The starting design is a 74-residue helical minibinder, modelled against a VapC family toxin from a type II toxin-antitoxin system of Burkholderiales. All structures and outcomes here come from prediction, not measurement, and real binding may differ.

Target: MSADLLEGGYLLDTNVLSELMREAPAPEVLHWFAAQTSNRLYTCTINQAETLAGIAVLPAGKRRDALARAAQQIFEDGFAGRCLAFGSGSAEQFALVIAQRKRMGRPIEAVDAQVAAVALAAHLKLVTRNAKDFAGIDSLEVINPWQPH

Starting binder: DYEKEIRKIANDKDDTEESLKKRKEIAEKLFDQVLKLLESGKMDSLQGFLLLMQMQNQLQRIEKKLEEIKKAKQ

Folding the sequences together gives this model.
Amino acid sequence: MSADLLEGGYLLDTNVLSELMREAPAPEVLHWFAAQTSNRLYTCTINQAETLAGIAVLPAGKRRDALARAAQQIFEDGFAGRCLAFGSGSAEQFALVIAQRKRMGRPIEAVDAQVAAVALAAHLKLVTRNAKDFAGIDSLEVINPWQPH
Amino acid sequence: DYEKEIRKIANDKDDTEESLKKRKEIAEKLFDQVLKLLESGKMDSLQGFLLLMQMQNQLQRIEKKLEEIKKAKQ
């Protein structure tokens, strides 16, 4: 097992990938992203779906077709096995996340609970702009690249 | 470097029709350059895709502003 796999990895929330796709991404997010090795970066099928949907609604033409091809290559090659689905493998973690937040009196949105569950099941650190939305979830390490340190 | 060029276009506040059309042309050329590098294997797939998306979002914003100018003339 390589040292990179033993050090764990990062699950990028939708808002991190969206920021990196903006015309002028926040410098602190770019700096955080540039410091990472690609084999430690994960995403989830929710982000894949949103990316593909955003391309699909563009006007038909050569730019849309080129973006669609590039997107397919990213999720097949760039994230090679690191685009994780919410499914039966993370369902138990989802239930624990929901219960933990309900006991705190701070229920969590379903999509956020799914993302947290994927990170927990895969032993990944969650990278997001909205760290407060994931507060109090046992064993979940949360990183906000907009706030260095 | 491509990120600096994209940021320069994004930060230009001159919304005259002439300036917007010029920046659209530059952004389209940058898009094609990045695409060629990506397709030839000379650029990392994730980096290349992120740059293409950044350029597409820039072009979308420019095209929206040009359409607003066109509607204001009608």
């Amino acid at each position: 097992m390589s040292a990179d796999l033993l050090e764990g990895g990062y699950l990028l929330d939708t808002n991190v990938l969206s920021e990196l796709m903006r015309e002028a991404p926040a410098p602190e997010v770019l700096h955080w992203f540039a410091a990472q090795t690609s084999n430690r970066l994960y995403t989830c099928t929710i982000n894949q779906a949103e990316t593909l949907a955003g391309i699909a609604v563009l006007p038909a033409g050569k730019r849309r077709d080129a973006l669609a091809r590039a997107a397919q290559q990213i999720f097949e090659d760039g994230f090679a096995g690191r685009c994780l689905a919410f499914g039966s493998g993370s369902a138990e973690q989802f239930a624990l996340v929901i219960a933990q937040r309900k006991r705190m009196g701070r229920p969590i949105e379903a999509v956020d609970a799914q993302v947290a569950a994927v990170a927990l099941a895969a032993h990944l650190k969650l990278v997001t702009r909205n760290a407060k939305d994931f507060a109090g979830i046992d064993s979940l390490e949360v990183i906000n690249p907009w706030q260095p340190h | 470097d491509y990120e600096k060029e994209i940021r320069k276009i994004a930060n230009d506040k001159d919304d005259t029709e002439e300036s917007l059309k010029k920046r659209k042309e530059i952004a389209e050329k940058l898009f094609d350059q990045v695409l060629k590098l990506l397709e030839s294997g000379k650029m990392d797939s994730l980096q290349g895709f992120l740059l293409l998306m950044q350029m597409q979002n820039q072009l979308q914003r420019i095209e929206k502003k040009l359409e607003e100018i066109k509607k204001a003339k009608q």

The binder's third helix makes most of the contacts, laying L46, F49, L50 and M53 against a hydrophobic surface that includes target L20, M21, F33, I55 and I74. Its second helix meets target R63 through R69, and its first reaches the loop around target E23. Each mutant is compared with the reference, the best design up to that point.

Is E28A/F49A/Q56L something I'd regret ordering? Probably; predicted binding gets much worse. The mutant cannot be placed on the target with any confidence. In the reference, binder F49 spans target T51, I55, A70, A71 and I74, while binder E28 and Q56 hold target R63 by a salt bridge and a hydrogen bond. The replacements remove the ring and both polar groups, and any of these losses could matter.

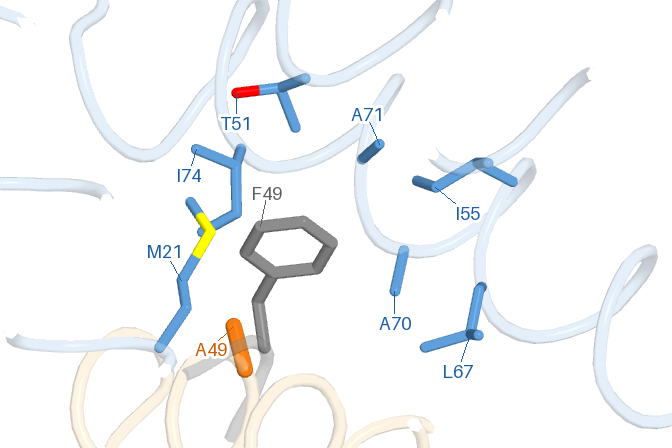
F49A, laid onto the earlier design's pose near target I55, A70 and I74, with the old side chain gray, the new one orange and target residues blue. Here and below, any dashes link polar atoms that lie close in one sampled model; a bond that most other predictions lack is treated as absent in the text.

For binding, is R7Y/F31W an upgrade or a downgrade? A large downgrade, as modelled. The binder sits differently: Y7 has no stable contact to replace the arginine's hydrogen bond to the target P25 backbone, and W31 lies against target A34 and T37, whereas F31 met R63, A66 and L67. The larger ring may fit the original site poorly.

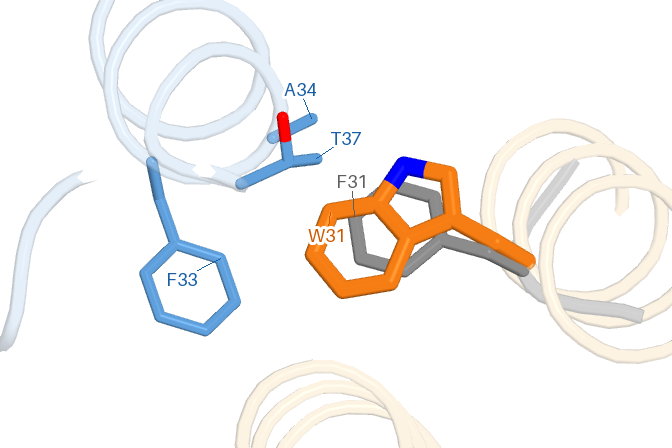
F31W with target F33, A34 and T37, the old binder laid onto the new pose.

Does F31W/Q60N hold the target more tightly? Seemingly not; its predicted grip loosens greatly. Binder W31 keeps target R63 and L67 but loses A66, and N60 only grazes target L58, as the glutamine did. Binder L50 and R61 also lose close contact with target M21 and E23, respectively. Two poor mutants now share F31W, which casts suspicion on it, though neither tests it alone.

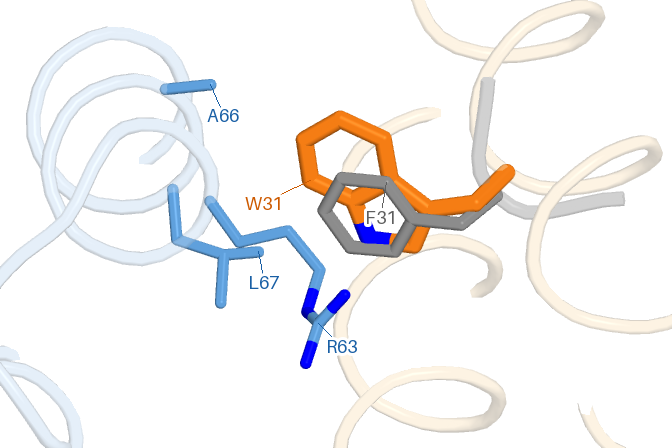
F31W beside target R63, A66 and L67.

Where does E3Q/L50F/Q54R stand relative to the reference? About level in predicted binding. Binder F50 keeps target L20, M21 and F33 and adds L17, so this hydrophobic patch appears to have room for a ring. Binder R54 retains the hydrogen bond to the target L20 backbone but loses the one to M21, and position 3 still just brushes target L30. Gain and loss may cancel, and the reference stays.

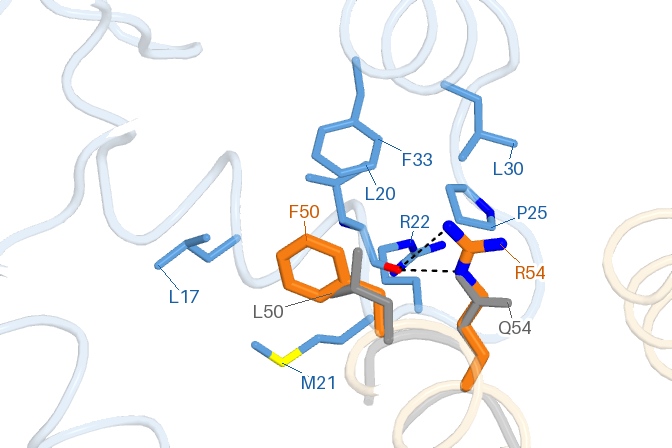
Q54R and L50F among target L17, L20, M21 and F33.

Suppose A10Y/L52I were present. Would this be a poorer binder? Yes, it is predicted to be far poorer. No dependable binding arrangement emerges. Binder A10 lay against target E23, and binder L52 against target L67. Tyrosine adds considerable bulk and isoleucine branches next to the helix backbone, so either could disturb the fit, but there are no new contacts to judge by.

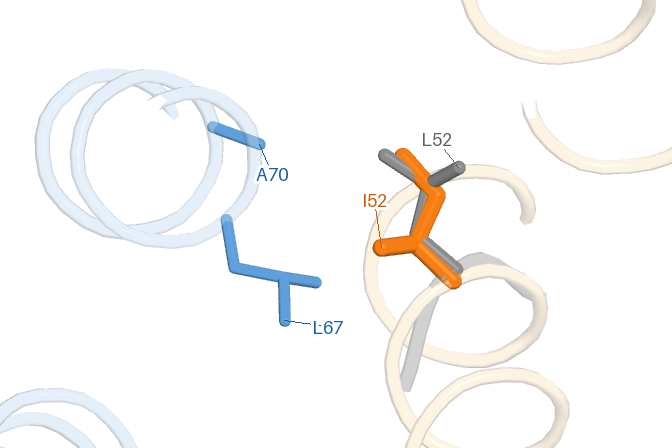
L52I near target L67 and A70, laid onto the earlier design's pose.

Would I regret ordering R7Y/Q58H? Not really; expected binding is about unchanged. Binder Y7 trades the hydrogen bond to the target P25 backbone for contact with A24. Binder H58 stays against target E23 and adds a hydrogen bond to it. R7Y is therefore tolerable in this company, which points further toward F31W in the earlier pairing. Neither replacement is kept.

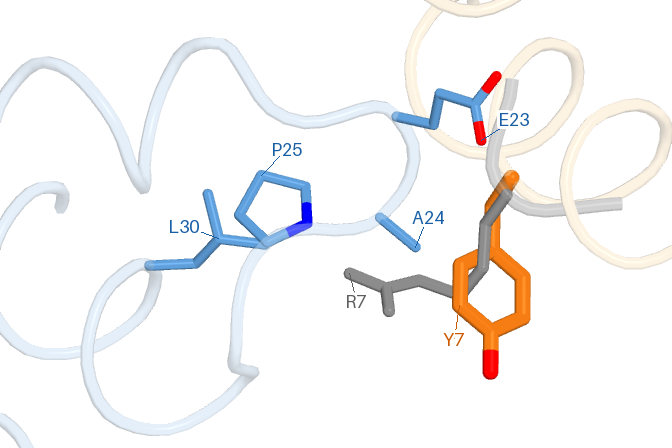
R7Y beside target E23, A24 and P25.

Is F49L/L50S an upgrade or a downgrade? The prediction is a steep downgrade. Binder L49 touches target M21, A71 and I74, giving up T51, I55 and A70. Binder S50 hydrogen-bonds to the target L20 backbone but leaves M21 and F33, and the salt bridge from binder E28 to target R63 disappears. A few contacts form elsewhere, yet they seem a poor exchange for hydrophobic bulk at the centre.

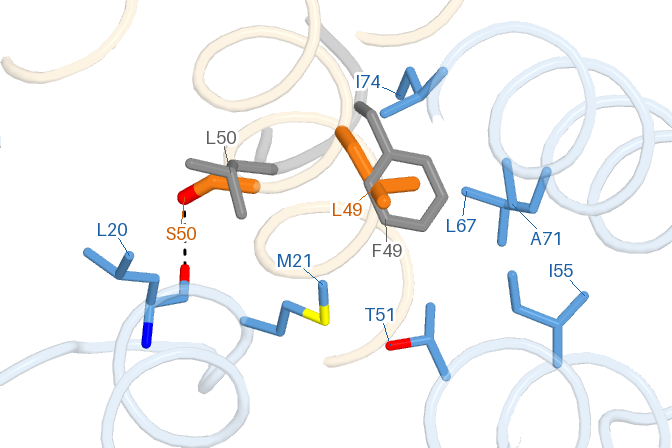
F49L and L50S with target L20, M21, I55 and I74.

Does L38I/M53Q/L59I grip the target more tightly? Seemingly not; the modelled hold is much weaker. Binder Q53 keeps target M21 and L67 but loses I55, and it brings a polar amide into oily surroundings, a plausible cost. Binder position 38 shifts from skimming target A70 to skimming Q73, while position 59 stays against target R63. The blame cannot be assigned to one replacement.

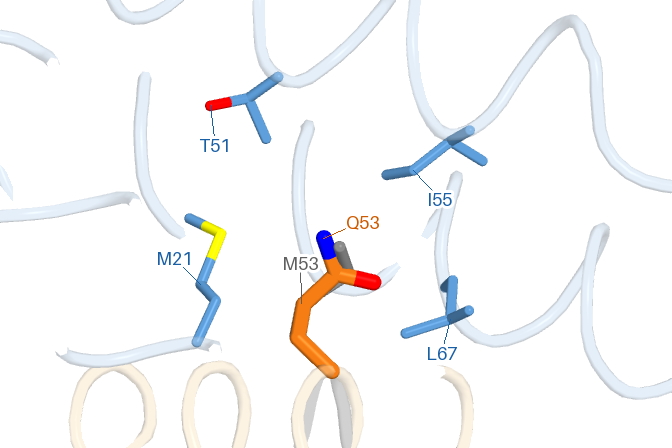
M53Q among target M21, T51, I55 and L67.

Where does S45A/L50M/Q54D stand against the reference? Far behind in predicted binding. The model finds no convincing placement. Alanine cannot make binder S45's hydrogen bond to target Q73, and methionine reshapes the contact with target L20, M21 and F33. Aspartate shortens binder Q54, which bonded to the target backbone, and puts negative charge near target E23. Each is a possible cause.

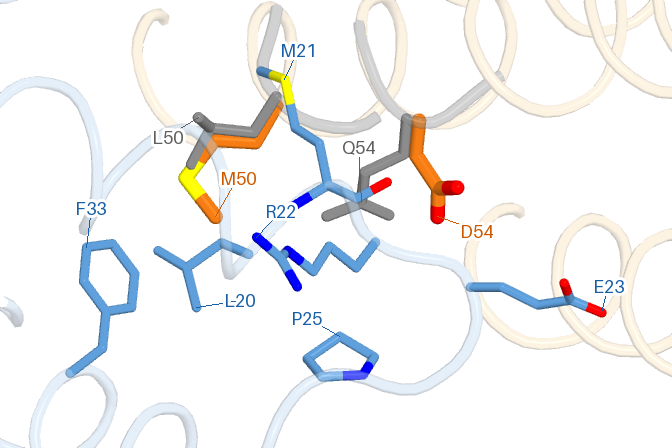
L50M and Q54D near target L20, M21, E23 and F33.

Suppose the binder carried F49V/L52I. Would it bind more poorly? Yes, according to the prediction. It settles in a different position, with binder V49 against target L20 and F33, and binder I52 against target F33 instead of L67. Valine is probably too small to span the phenylalanine's site, although L52I has also appeared in another weakened mutant.

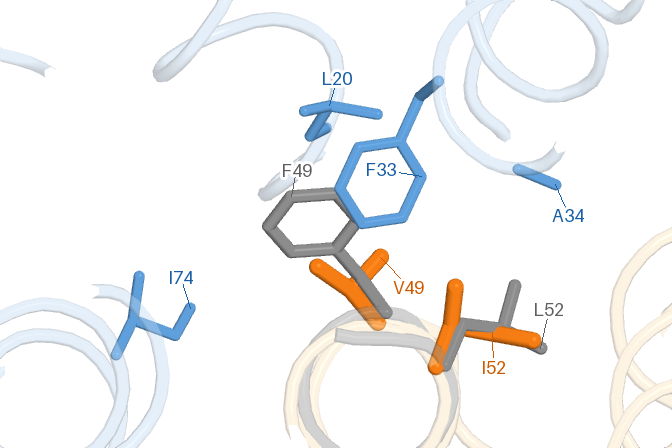
F49V and L52I with target L20, F33 and I74, the old binder laid onto the new pose.

Is L38F/S45L an order I'd regret? No, it improves predicted binding. Binder L38 hardly reached target A70, whereas F38 rests on both A70 and Q73. Binder L45 gives up the serine's hydrogen bond to target Q73 but lies along Q73, D77 and G78. Both larger side chains appear to cover surface that was underused, though their shares cannot be separated. This mutant becomes the reference.

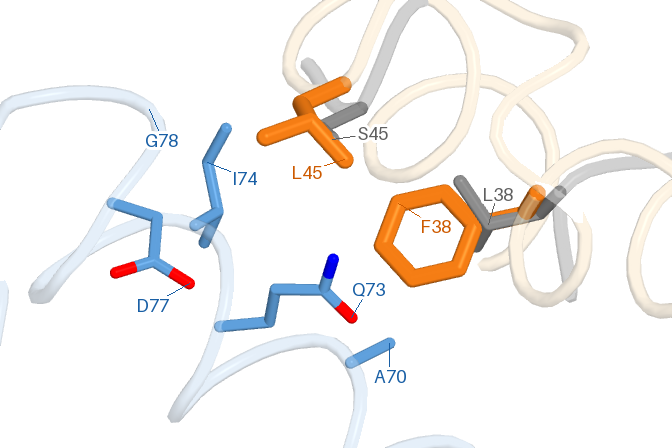
S45L and L38F against target A70, Q73, D77 and G78.

For binding, is A10Y/L45Y/L50H an upgrade or a downgrade? A major downgrade in the model. Binder Y10 still meets target E23, but Y45 loses target Q73. Binder H50 leaves target L20 and F33 for R22 and E23, hydrogen-bonding to the M21 backbone. Meanwhile binder Q54 loses both its bonds to the target backbone, and binder M53 loses target I55. The polar histidine may be displacing its neighbours, despite small gains elsewhere.

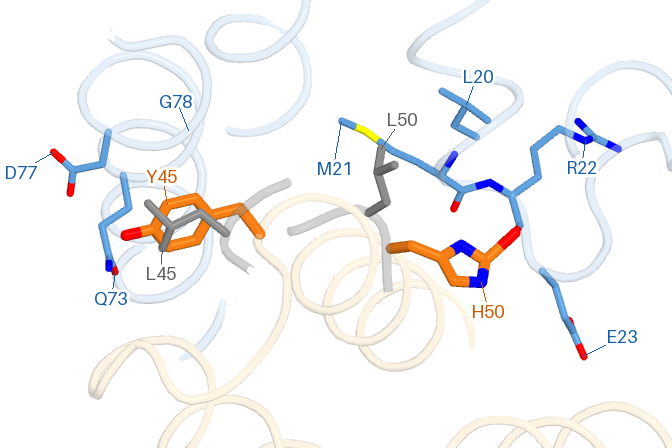
L50H and L45Y with target M21, R22, E23, D77 and G78.

Does E28Q/Q56K hold on more tightly? Seemingly not; its computed grip is far looser. The binder shifts, carrying K56 away from target L58 and L67 to hydrogen-bond with the backbone of F33, A34 and Q36. Binder Q28 has no lasting contact in place of the salt bridge to target R63. Removing a negative charge and adding a positive one beside that arginine could make the original position unfavorable.

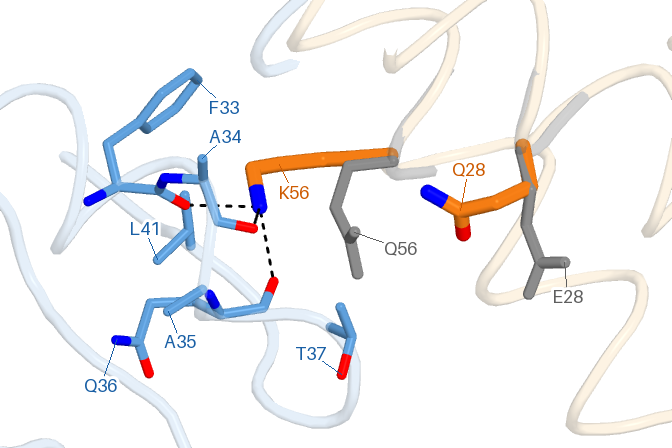
Q56K and E28Q with target F33, A34, Q36 and L41, the old binder laid onto the new pose.

Where does L45N/F49M fall relative to the reference? Far behind it, by prediction. Binder N45 hydrogen-bonds to target Q73 and touches G78 but loses D77. Binder M49 keeps target A70, A71 and I74, yet misses M21, T51 and I55, which the phenylalanine reaches in this reference. A flexible chain seems unable to cover both sides of the site as the ring does, though N45 may share the cost.

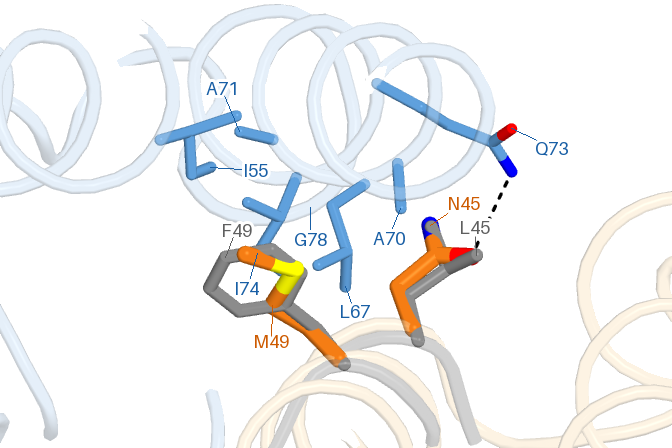
F49M and L45N near target I55, A70, Q73, I74 and G78.

Suppose R7K/R61H were introduced. Would the binder be poorer? No, it is expected to be about as good as before. Binder R7 only brushes target P25 and L30 in this reference, and K7 makes no consistent contact. Binder H61 loses the arginine's salt bridge to target E23 and scarcely reaches it. That ion pair appears dispensable, perhaps because water competes for it. The reference stays.

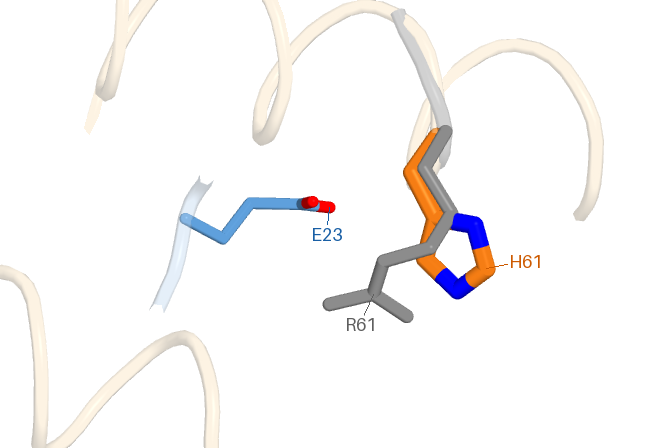
R61H beside target E23.

Would I regret ordering L46F/L52V/L59I? Probably; predicted binding gets worse. Binder F46 adds target S38 and G78 to F33, I74 and F79, V52 closes on target L67, and I59 remains at target R63. However, binder L45, F49 and L50 lose target G78, I55 and M21, respectively. The extra bulk at 46 may lift the helix, or the two newly β-branched residues may alter how it sits.

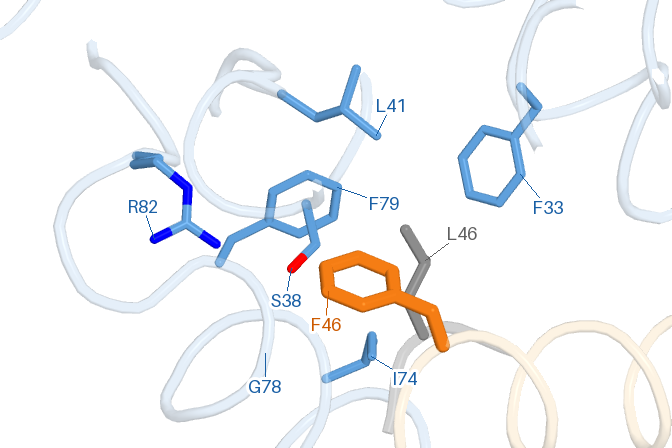
L46F among target F33, S38, I74, G78 and F79.

Is K8A/R23N/Q56N an upgrade or a downgrade? An upgrade in predicted binding. Binder N56 keeps target L67, leaves L58 and hydrogen-bonds to R63, a bond Q56 made in the starting design but lacks in this reference. Binder I6, Q54 and Q58 also gain interactions with target E23. Binder positions 8 and 23 make no persistent target contact before or after, so N56 offers the most direct explanation, but indirect help from the other two remains possible. All three are kept.

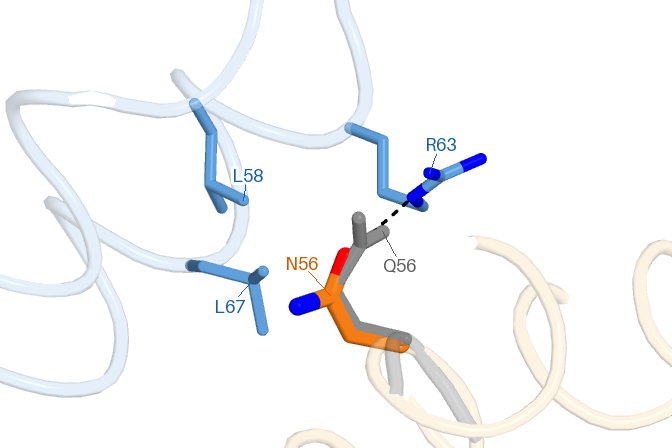
Q56N with target L58, R63 and L67.

The best design overall thus carries K8A/R23N/L38F/S45L/Q56N. It is predicted to bind far better than the starting design, and its interface is modelled with confidence.

Final binder: DYEKEIRAIANDKDDTEESLKKNKEIAEKLFDQVLKLFESGKMDLLQGFLLLMQMNNQLQRIEKKLEEIKKAKQ

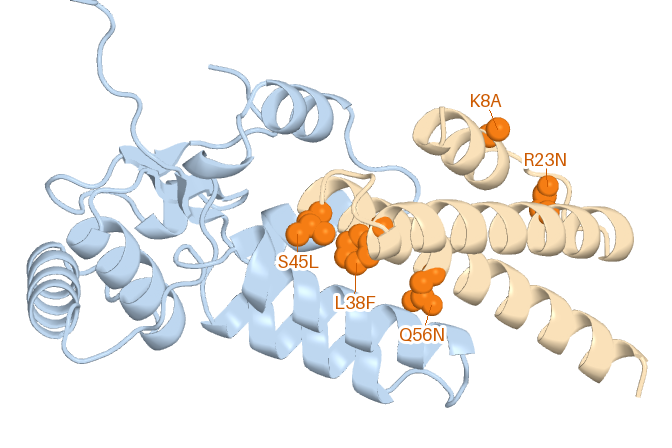
The final complex, with the target pale blue, the binder pale orange and side chains that differ from the start as orange spheres.

The predictions favor a hydrophobic face on the binder's third helix, although every lesson here comes from replacements made in combination. That face has phenylalanine at 49 reaching from target I55 to I74, leucine at 46 against target F33 and F79, leucine or phenylalanine at 50 over target L20 and M21, and methionine at 53. Binder F38 and L45 together extend it along the target from A70 to G78.

Around this core, the predictions favor polar groups matched to their partners: binder Q54 and N57 bonding to the target backbone at L20 and M21, and a neutral amide at 56 with acidic residues nearby for target R63. Binder positions 7, 58 and 61, by the target's E23 loop, appear more forgiving.

They disfavor mutants that shrink binder F49, put polar side chains at 50 or 53, or remove the charge of E28 while making 56 hydrophobic or positive. Tryptophan at 31, tyrosine at 10 and β-branched residues at 52 or 59 also appear only in designs predicted to bind less well. Added bulk seems useful where it covers open target surface without pulling the central residues out of contact.